# Changing a nanobody against a Microviridae nonstructural protein

The target is a nonstructural protein from Microviridae sp.

Target sequence: MIFKIFSVYDQKAECYLPPFYLPNRNVAVRTFQDSVNNPSHAFNHHPGDYVLVELGEFDDNSASFDIYPALKSLGTAFEYITKEGQPHESQ

Starting nanobody, numbered sequentially rather than by an antibody scheme: QVQLVESGGGLVQPGGRLRLSCAASGFTSRILSMQWYRQSPGTERELVAAIRWSSGRKDYGDSVKGRFTISRDNAKTTVYLEMNSLKPEDTATYYCSAQQGVRQYWGRGTQVTVSS

Here is the predicted structure of the unmutated complex.
Amino acid sequence: MIFKIFSVYDQKAECYLPPFYLPNRNVAVRTFQDSVNNPSHAFNHHPGDYVLVELGEFDDNSASFDIYPALKSLGTAFEYITKEGQPHESQ
Amino acid sequence: QVQLVESGGGLVQPGGRLRLSCAASGFTSRILSMQWYRQSPGTERELVAAIRWSSGRKDYGDSVKGRFTISRDNAKTTVYLEMNSLKPEDTATYYCSAQQGVRQYWGRGTQVTVSS
């Protein structure tokens, strides 16, 4: 199976949080969005500081990493905050 | 202010060689990587080569492996693209890019034309 490798960039600290592995981008976006909308989570407290990134792939058959030549930004935590009461806000 | 300036493009015959340069300035913190991309009219921009700044790891697009070499100046924030065995299919605008944090910066591009 080919996993995707993700991280969260902390713009204020200028560093990447420990990476994590998920089956695809959609699962990572959903997981990130859940954290962003959790009032107890740092991503909720400082949504301008955190950026979801995709770093590469991991093959669990060969234990091989294929890291992208340039990381892919999937958006800031701001882009995933749910705005209650907004009739057209959906993303 | 961040600037990326490409140079070394031009017209060359098939089988010829060119060397592109990209000088980067205005970065206030560590660059993660620098890359060369290319784009022909009506196509998407494609990765040609990349170099990770701290490790020196190099990556190449499949169509240029064995013909192109990316390198860097040890003393400067400058990258080069040595292009050998050039083909008409290599005709494109070549763009330098650099990644810092999650931001990607782009140069204006330099034209490479491979034609008899």

All structures and outcomes described here are a model's predictions, and none has been measured in an experiment.

## Step 1: D59W

The binder's D59, in CDR2, rests against target P69. D59W replaces this small acid with a large aromatic side chain.

The change is expected to help, and this variant becomes the parent for the next step. W59 lies against both Y68 and P69 of the target, and binder R52 gains a hydrogen bond to the P69 backbone. A broad indole ring probably suits these tyrosine and proline rings better than a charged carboxylate does.

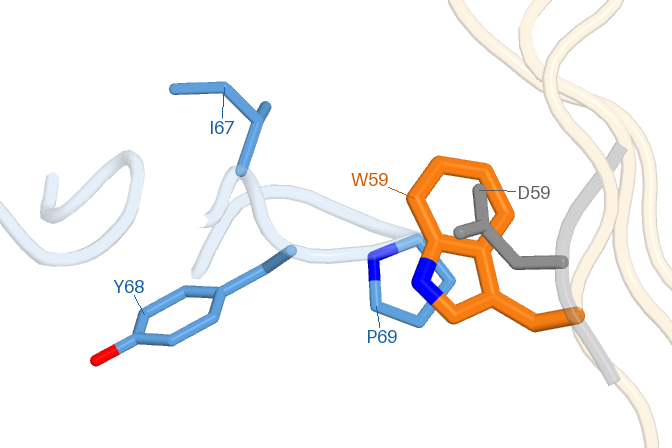
D59W beside target I67, Y68 and P69, with the old side chain in gray, the new one in orange and target residues in blue. Throughout, dashed lines are the polar contacts of just the one model drawn; the text counts only contacts that most of the models share.

## Step 2: S29K

In CDR1, the binder's S29 only grazes target E14. S29K puts a long, positively charged side chain there.

The predicted effect is neutral, so the parent stays. K29 does reach E14 and forms a salt bridge with it. At the rim of an interface, the cost of shedding water and restraining a flexible lysine may cancel what such a pair gains.

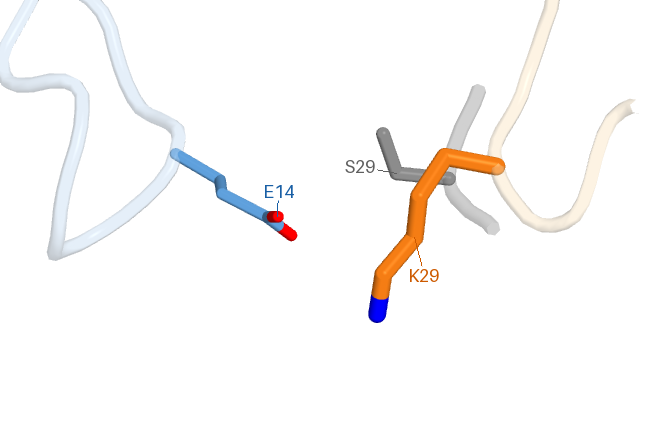
S29K next to target E14.

## Step 3: S29T + R52H

S29T adds a methyl group to the binder's serine near target E14. R52H shortens a CDR2 arginine that hydrogen-bonds to the backbone of target Y68 and P69.

The pair is predicted to be tolerated, without benefit, and is not kept. T29 touches E14, H52 makes no consistent contact, and binder S33 loses its hydrogen bond to the P69 backbone. Unless the two changes offset each other, the arginine's hydrogen bonds seem to be worth little.

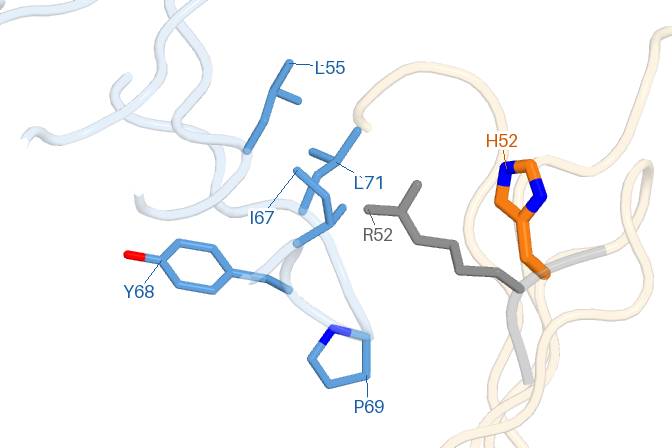
R52H with target L55, I67, Y68, P69 and L71.

## Step 4: G101M

The binder's G101, in CDR3, hydrogen-bonds through its backbone to target Y16. G101M introduces a long, flexible side chain.

By the model, this variant is far less likely to bind, and it is dropped. It cannot be placed reliably on the target, so there are no new contacts to read. Methionine may crowd the approach to Y16 or disfavor a loop shape that glycine adopts easily.

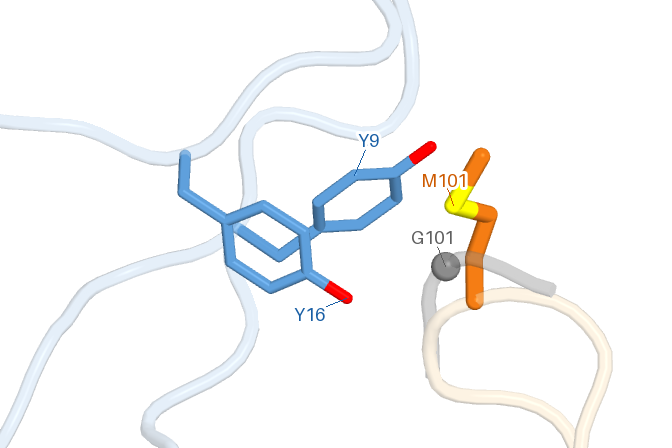
G101M near target Y9 and Y16.

## Step 5: R52I + V102T

R52I puts a branched hydrocarbon in place of the binder arginine bonded to the backbone of target Y68 and P69. V102T introduces a hydroxyl where a CDR3 valine sits against target Y9 and V51.

Together they are predicted to be very damaging, and the parent stands. No dependable binding arrangement emerges. Burying a hydroxyl against a nonpolar patch is a plausible cause, though the isoleucine could share the blame.

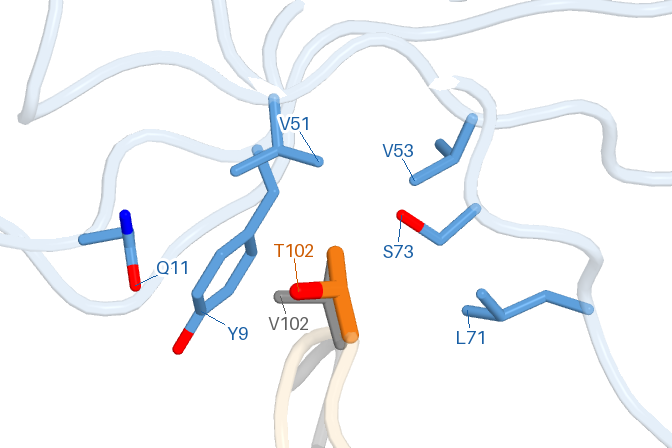
V102T among target Y9, V51, V53 and L71.

## Step 6: W59Y + Q99Y

W59Y shrinks the binder ring lying on target Y68 and P69. Q99Y replaces a CDR3 glutamine that touches target A70 and L71 and hydrogen-bonds to the L71 backbone.

The predicted effect is strongly negative, so neither change is kept. The model is unsure where this variant sits. A rigid tyrosine may be unable to reproduce glutamine's fit and hydrogen bond, but that cannot be separated from the loss of tryptophan.

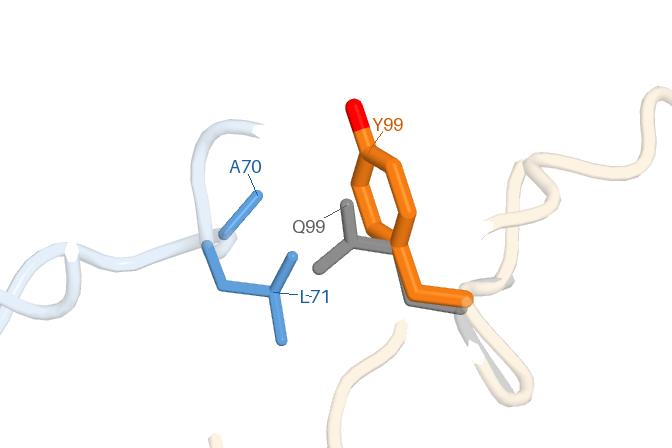
Q99Y, laid onto the parent's pose, with target A70 and L71.

## Step 7: L32E

The binder's L32, in CDR1, makes a hydrophobic contact with target L71. L32E swaps it for an acid.

This is expected to hurt badly, and the parent is unchanged. The model finds no convincing complex. A likely reason is that glutamate would have to give up water beside a leucine that offers its charge nothing in return.

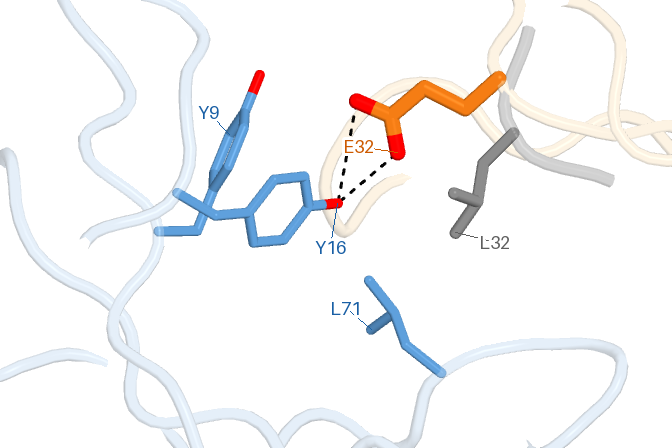
L32E with target Y9, Y16 and L71.

## Step 8: S29L

S29L puts a hydrophobic side chain on the binder where serine brushes target E14.

The variant is about as likely to bind as the parent, by the model, so serine remains. L29 leans on E14 to no evident advantage. With lysine, threonine and leucine all tolerated, position 29 appears to be peripheral.

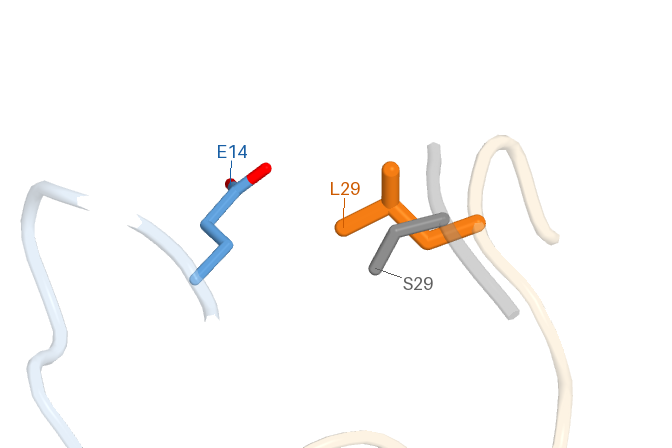
S29L next to target E14.

## Step 9: L32Y + V102A

L32Y enlarges the binder leucine touching target L71, while V102A trims the valine against target Y9 and V51.

The combination is predicted to be advantageous and joins W59 in the new parent. Y32 contacts target A70 and L71 and hydrogen-bonds to the Y68 backbone. A102 still touches Y9 and V51, while binder R52 loses its bonds to the backbone of Y68 and P69. Tyrosine may help by adding a polar anchor while preserving nonpolar contact, although this step does not isolate it.

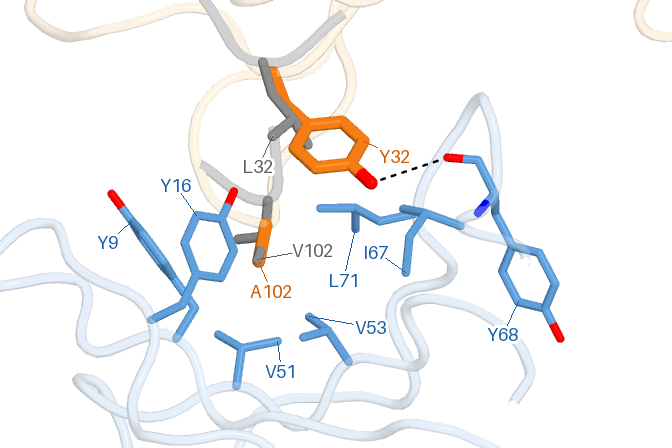
L32Y and V102A with target Y9, V51, Y68 and L71.

## Step 10: R52F + A102L

The binder's R52 now only skims target I67, Y68 and P69, and its A102 touches target Y9 and V51. R52F + A102L puts bulky hydrophobic side chains at both positions.

The predicted effect is positive, and both changes are carried forward. F52 settles against I67, Y68 and P69, while L102 keeps alanine's contacts and extends to target V53 and L71. Binder framework residue L47 gains contact with P69, though Y32 slips away from target A70. Fuller coverage of both nonpolar patches is the likely benefit.

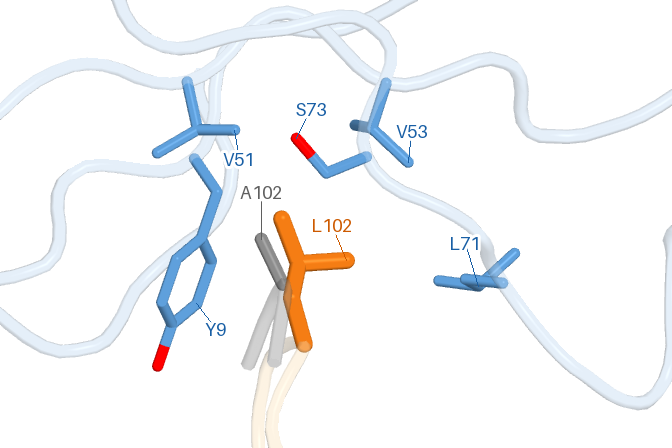
A102L among target Y9, V51, V53, L71 and S73.

## Step 11: W59I + G101Y

W59I removes the binder's indole ring, which now rests on target P69. G101Y adds a ring to the glycine whose backbone bonds to target Y16.

This pair is expected to hurt severely and is discarded. Its position on the target is uncertain. Trouble with bulk at 101 would agree with step 4, and isoleucine may also be a poorer partner for proline than a flat ring is.

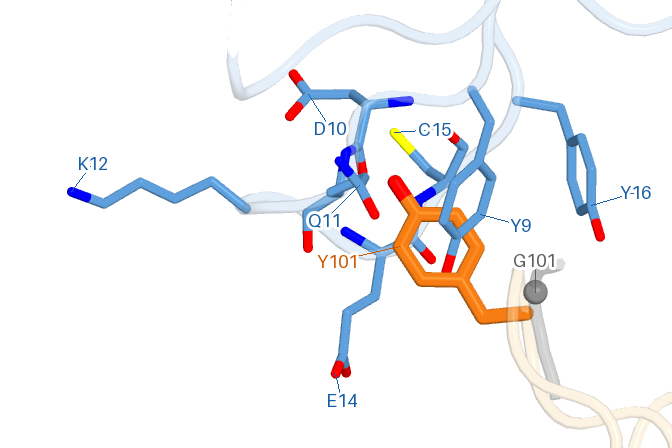
G101Y, laid onto the parent's pose, with target residues including Y9, E14 and Y16.

## Step 12: F52N + G101Q

F52N replaces the binder ring covering target I67, Y68 and P69 with a small amide. G101Q puts a longer amide on the glycine bonded to target Y16.

By the model, the variant is less likely to bind, so the parent stays. N52 has no lasting contact. Q101 touches target Y9 and hydrogen-bonds to E14, but the bond to Y16 is gone. Elsewhere, binder L102 picks up target Y16, and binder Q35 loses target A70. Position 101 can evidently hold a side chain, though the new contacts do not seem to repay the combined losses.

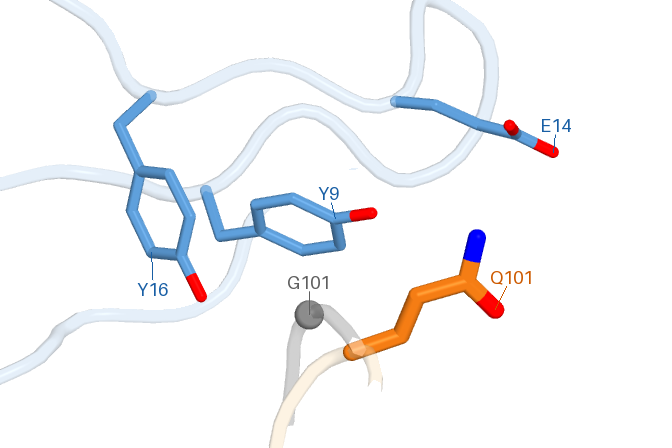
G101Q with target Y9, E14 and Y16.

## Step 13: Y32L + F52R

The binder's Y32 touches target L71 and bonds to the Y68 backbone, while its F52 covers I67, Y68 and P69. Y32L + F52R returns both to their starting residues.

The reversal is predicted to be highly damaging and is not adopted. L32 still meets L71, and R52 again bonds to the backbone of Y68 and P69. However, binder Q35 loses target A70, and binder L102 loses target V53 and L71. This suggests that one or both aromatic residues help seat the nanobody so that L102 can reach its whole patch.

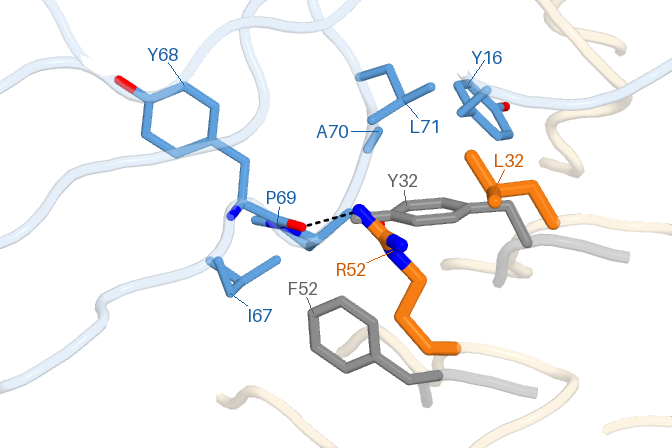
Y32L and F52R with target Y16 and I67 through L71.

## Step 14: Y32W

Y32W substitutes a larger ring system for the binder tyrosine that contacts target L71 and bonds to the Y68 backbone.

The predicted effect is sharply negative, and tyrosine stays. W32 touches target I67 and L71 and hydrogen-bonds to the backbone of Y68 and P69, while binder Q35 loses target A70. These contacts do not explain so large a drop.

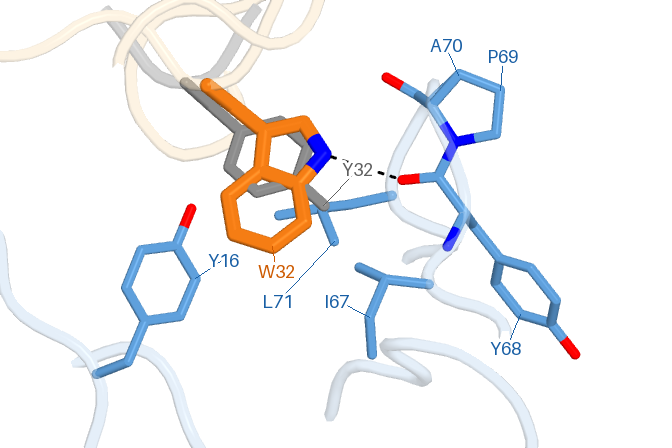
Y32W with target Y16 and I67 through L71.

## Step 15: Y32H + F52D

Y32H gives the binder a smaller, more polar ring where tyrosine meets target Y68 and L71. F52D puts an acid where phenylalanine lies across I67, Y68 and P69.

The variant is much less likely to bind, by the model, and is set aside. No trustworthy complex is predicted. Aspartate probably suits neither the nonpolar side chains nor the backbone carbonyls here, and histidine may be too short to make tyrosine's hydrogen bond.

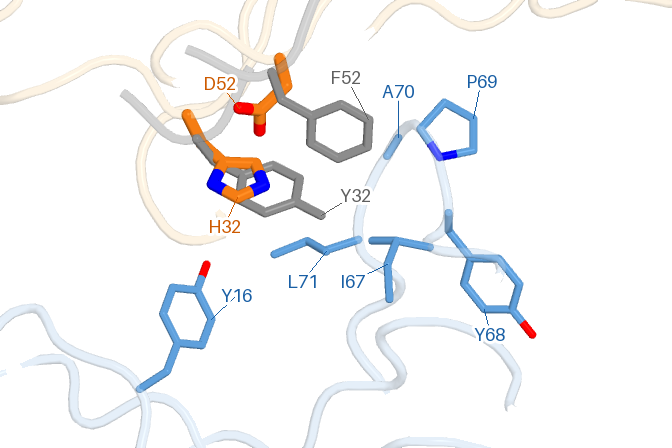
Y32H and F52D with target Y16 and I67 through L71.

## Step 16: A50L + L102P

A50L enlarges a binder CDR2 alanine touching target P69. L102P replaces the leucine nestled among target Y9, V51, V53 and L71.

These changes are expected to hurt greatly, leaving the parent in place. The model cannot settle on a binding position. Leucine may overfill the space beside P69, while proline would shorten the reach of 102 and could distort CDR3.

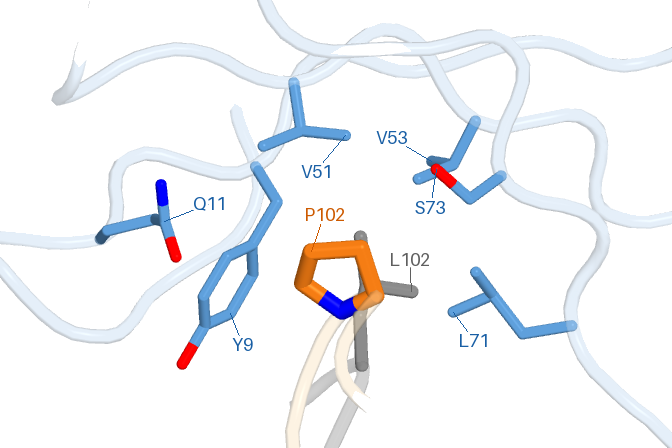
L102P among target Y9, V51, V53 and L71.

## Step 17: F52T + L102I

F52T shrinks the binder residue covering target I67, Y68 and P69. L102I moves the branch point of the side chain contacting target Y9, V51, V53 and L71.

The pair is predicted to be very damaging and is not kept. T52 makes no stable contact, I102 reaches only Y9 and V51, and binder L47 loses P69. Thinner coverage of both patches is the probable cause, with each change's share unknown.

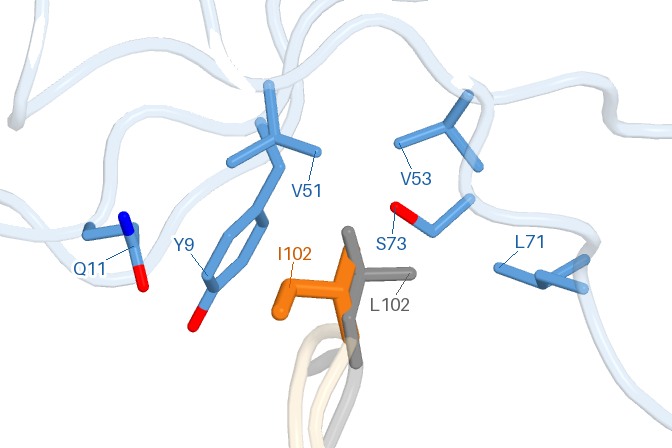
L102I among target Y9, V51, V53 and L71.

## The final design

The best design is the parent from step 10, carrying L32Y + R52F + D59W + V102L relative to the start. By the model, it is far more likely to bind than the starting nanobody, although confidence in its interface is only moderate.

Final sequence: QVQLVESGGGLVQPGGRLRLSCAASGFTSRIYSMQWYRQSPGTERELVAAIFWSSGRKWYGDSVKGRFTISRDNAKTTVYLEMNSLKPEDTATYYCSAQQGLRQYWGRGTQVTVSS

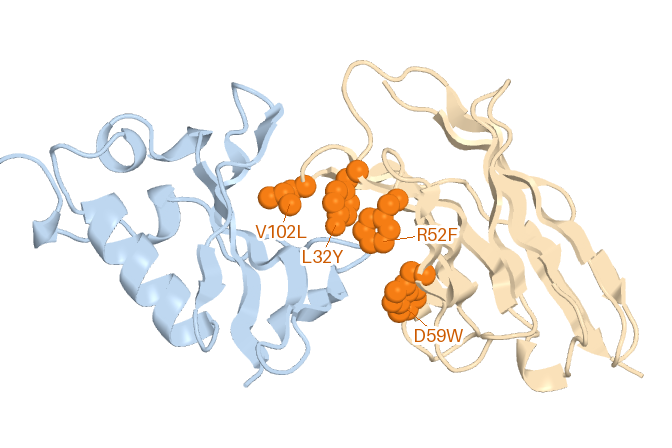
The final complex, with the target in pale blue, the binder in pale orange and side chains that differ from the start as orange spheres.

## What this target wants from a binder

The predictions favor aromatic and nonpolar coverage of the target's I67 to L71 stretch, along with hydrogen bonds to its backbone. Binder L47, A50, F52 and W59 gather around target P69, with F52 also covering I67 and Y68. Binder Y32, S33, Q35 and Q99 supply the hydrogen bonds. Among the improvements, only W59 is tested as a lone addition.

In the binder's CDR3, the predictions favor glycine at 101, with its backbone bonded to target Y16, and leucine at 102 against target Y9, V51, V53 and L71. That leucine's reach appears to depend on Y32, F52 or both.

The clearest choices to avoid are glutamate or tryptophan at binder position 32 and methionine at 101, each predicted to be very damaging alone. Paired changes also argue, less directly, against replacing F52 with a small polar residue, enlarging 50, 99 or 101, and putting threonine, proline or isoleucine at 102. Extra contact between position 29 and target E14, even a salt bridge, brings no predicted gain.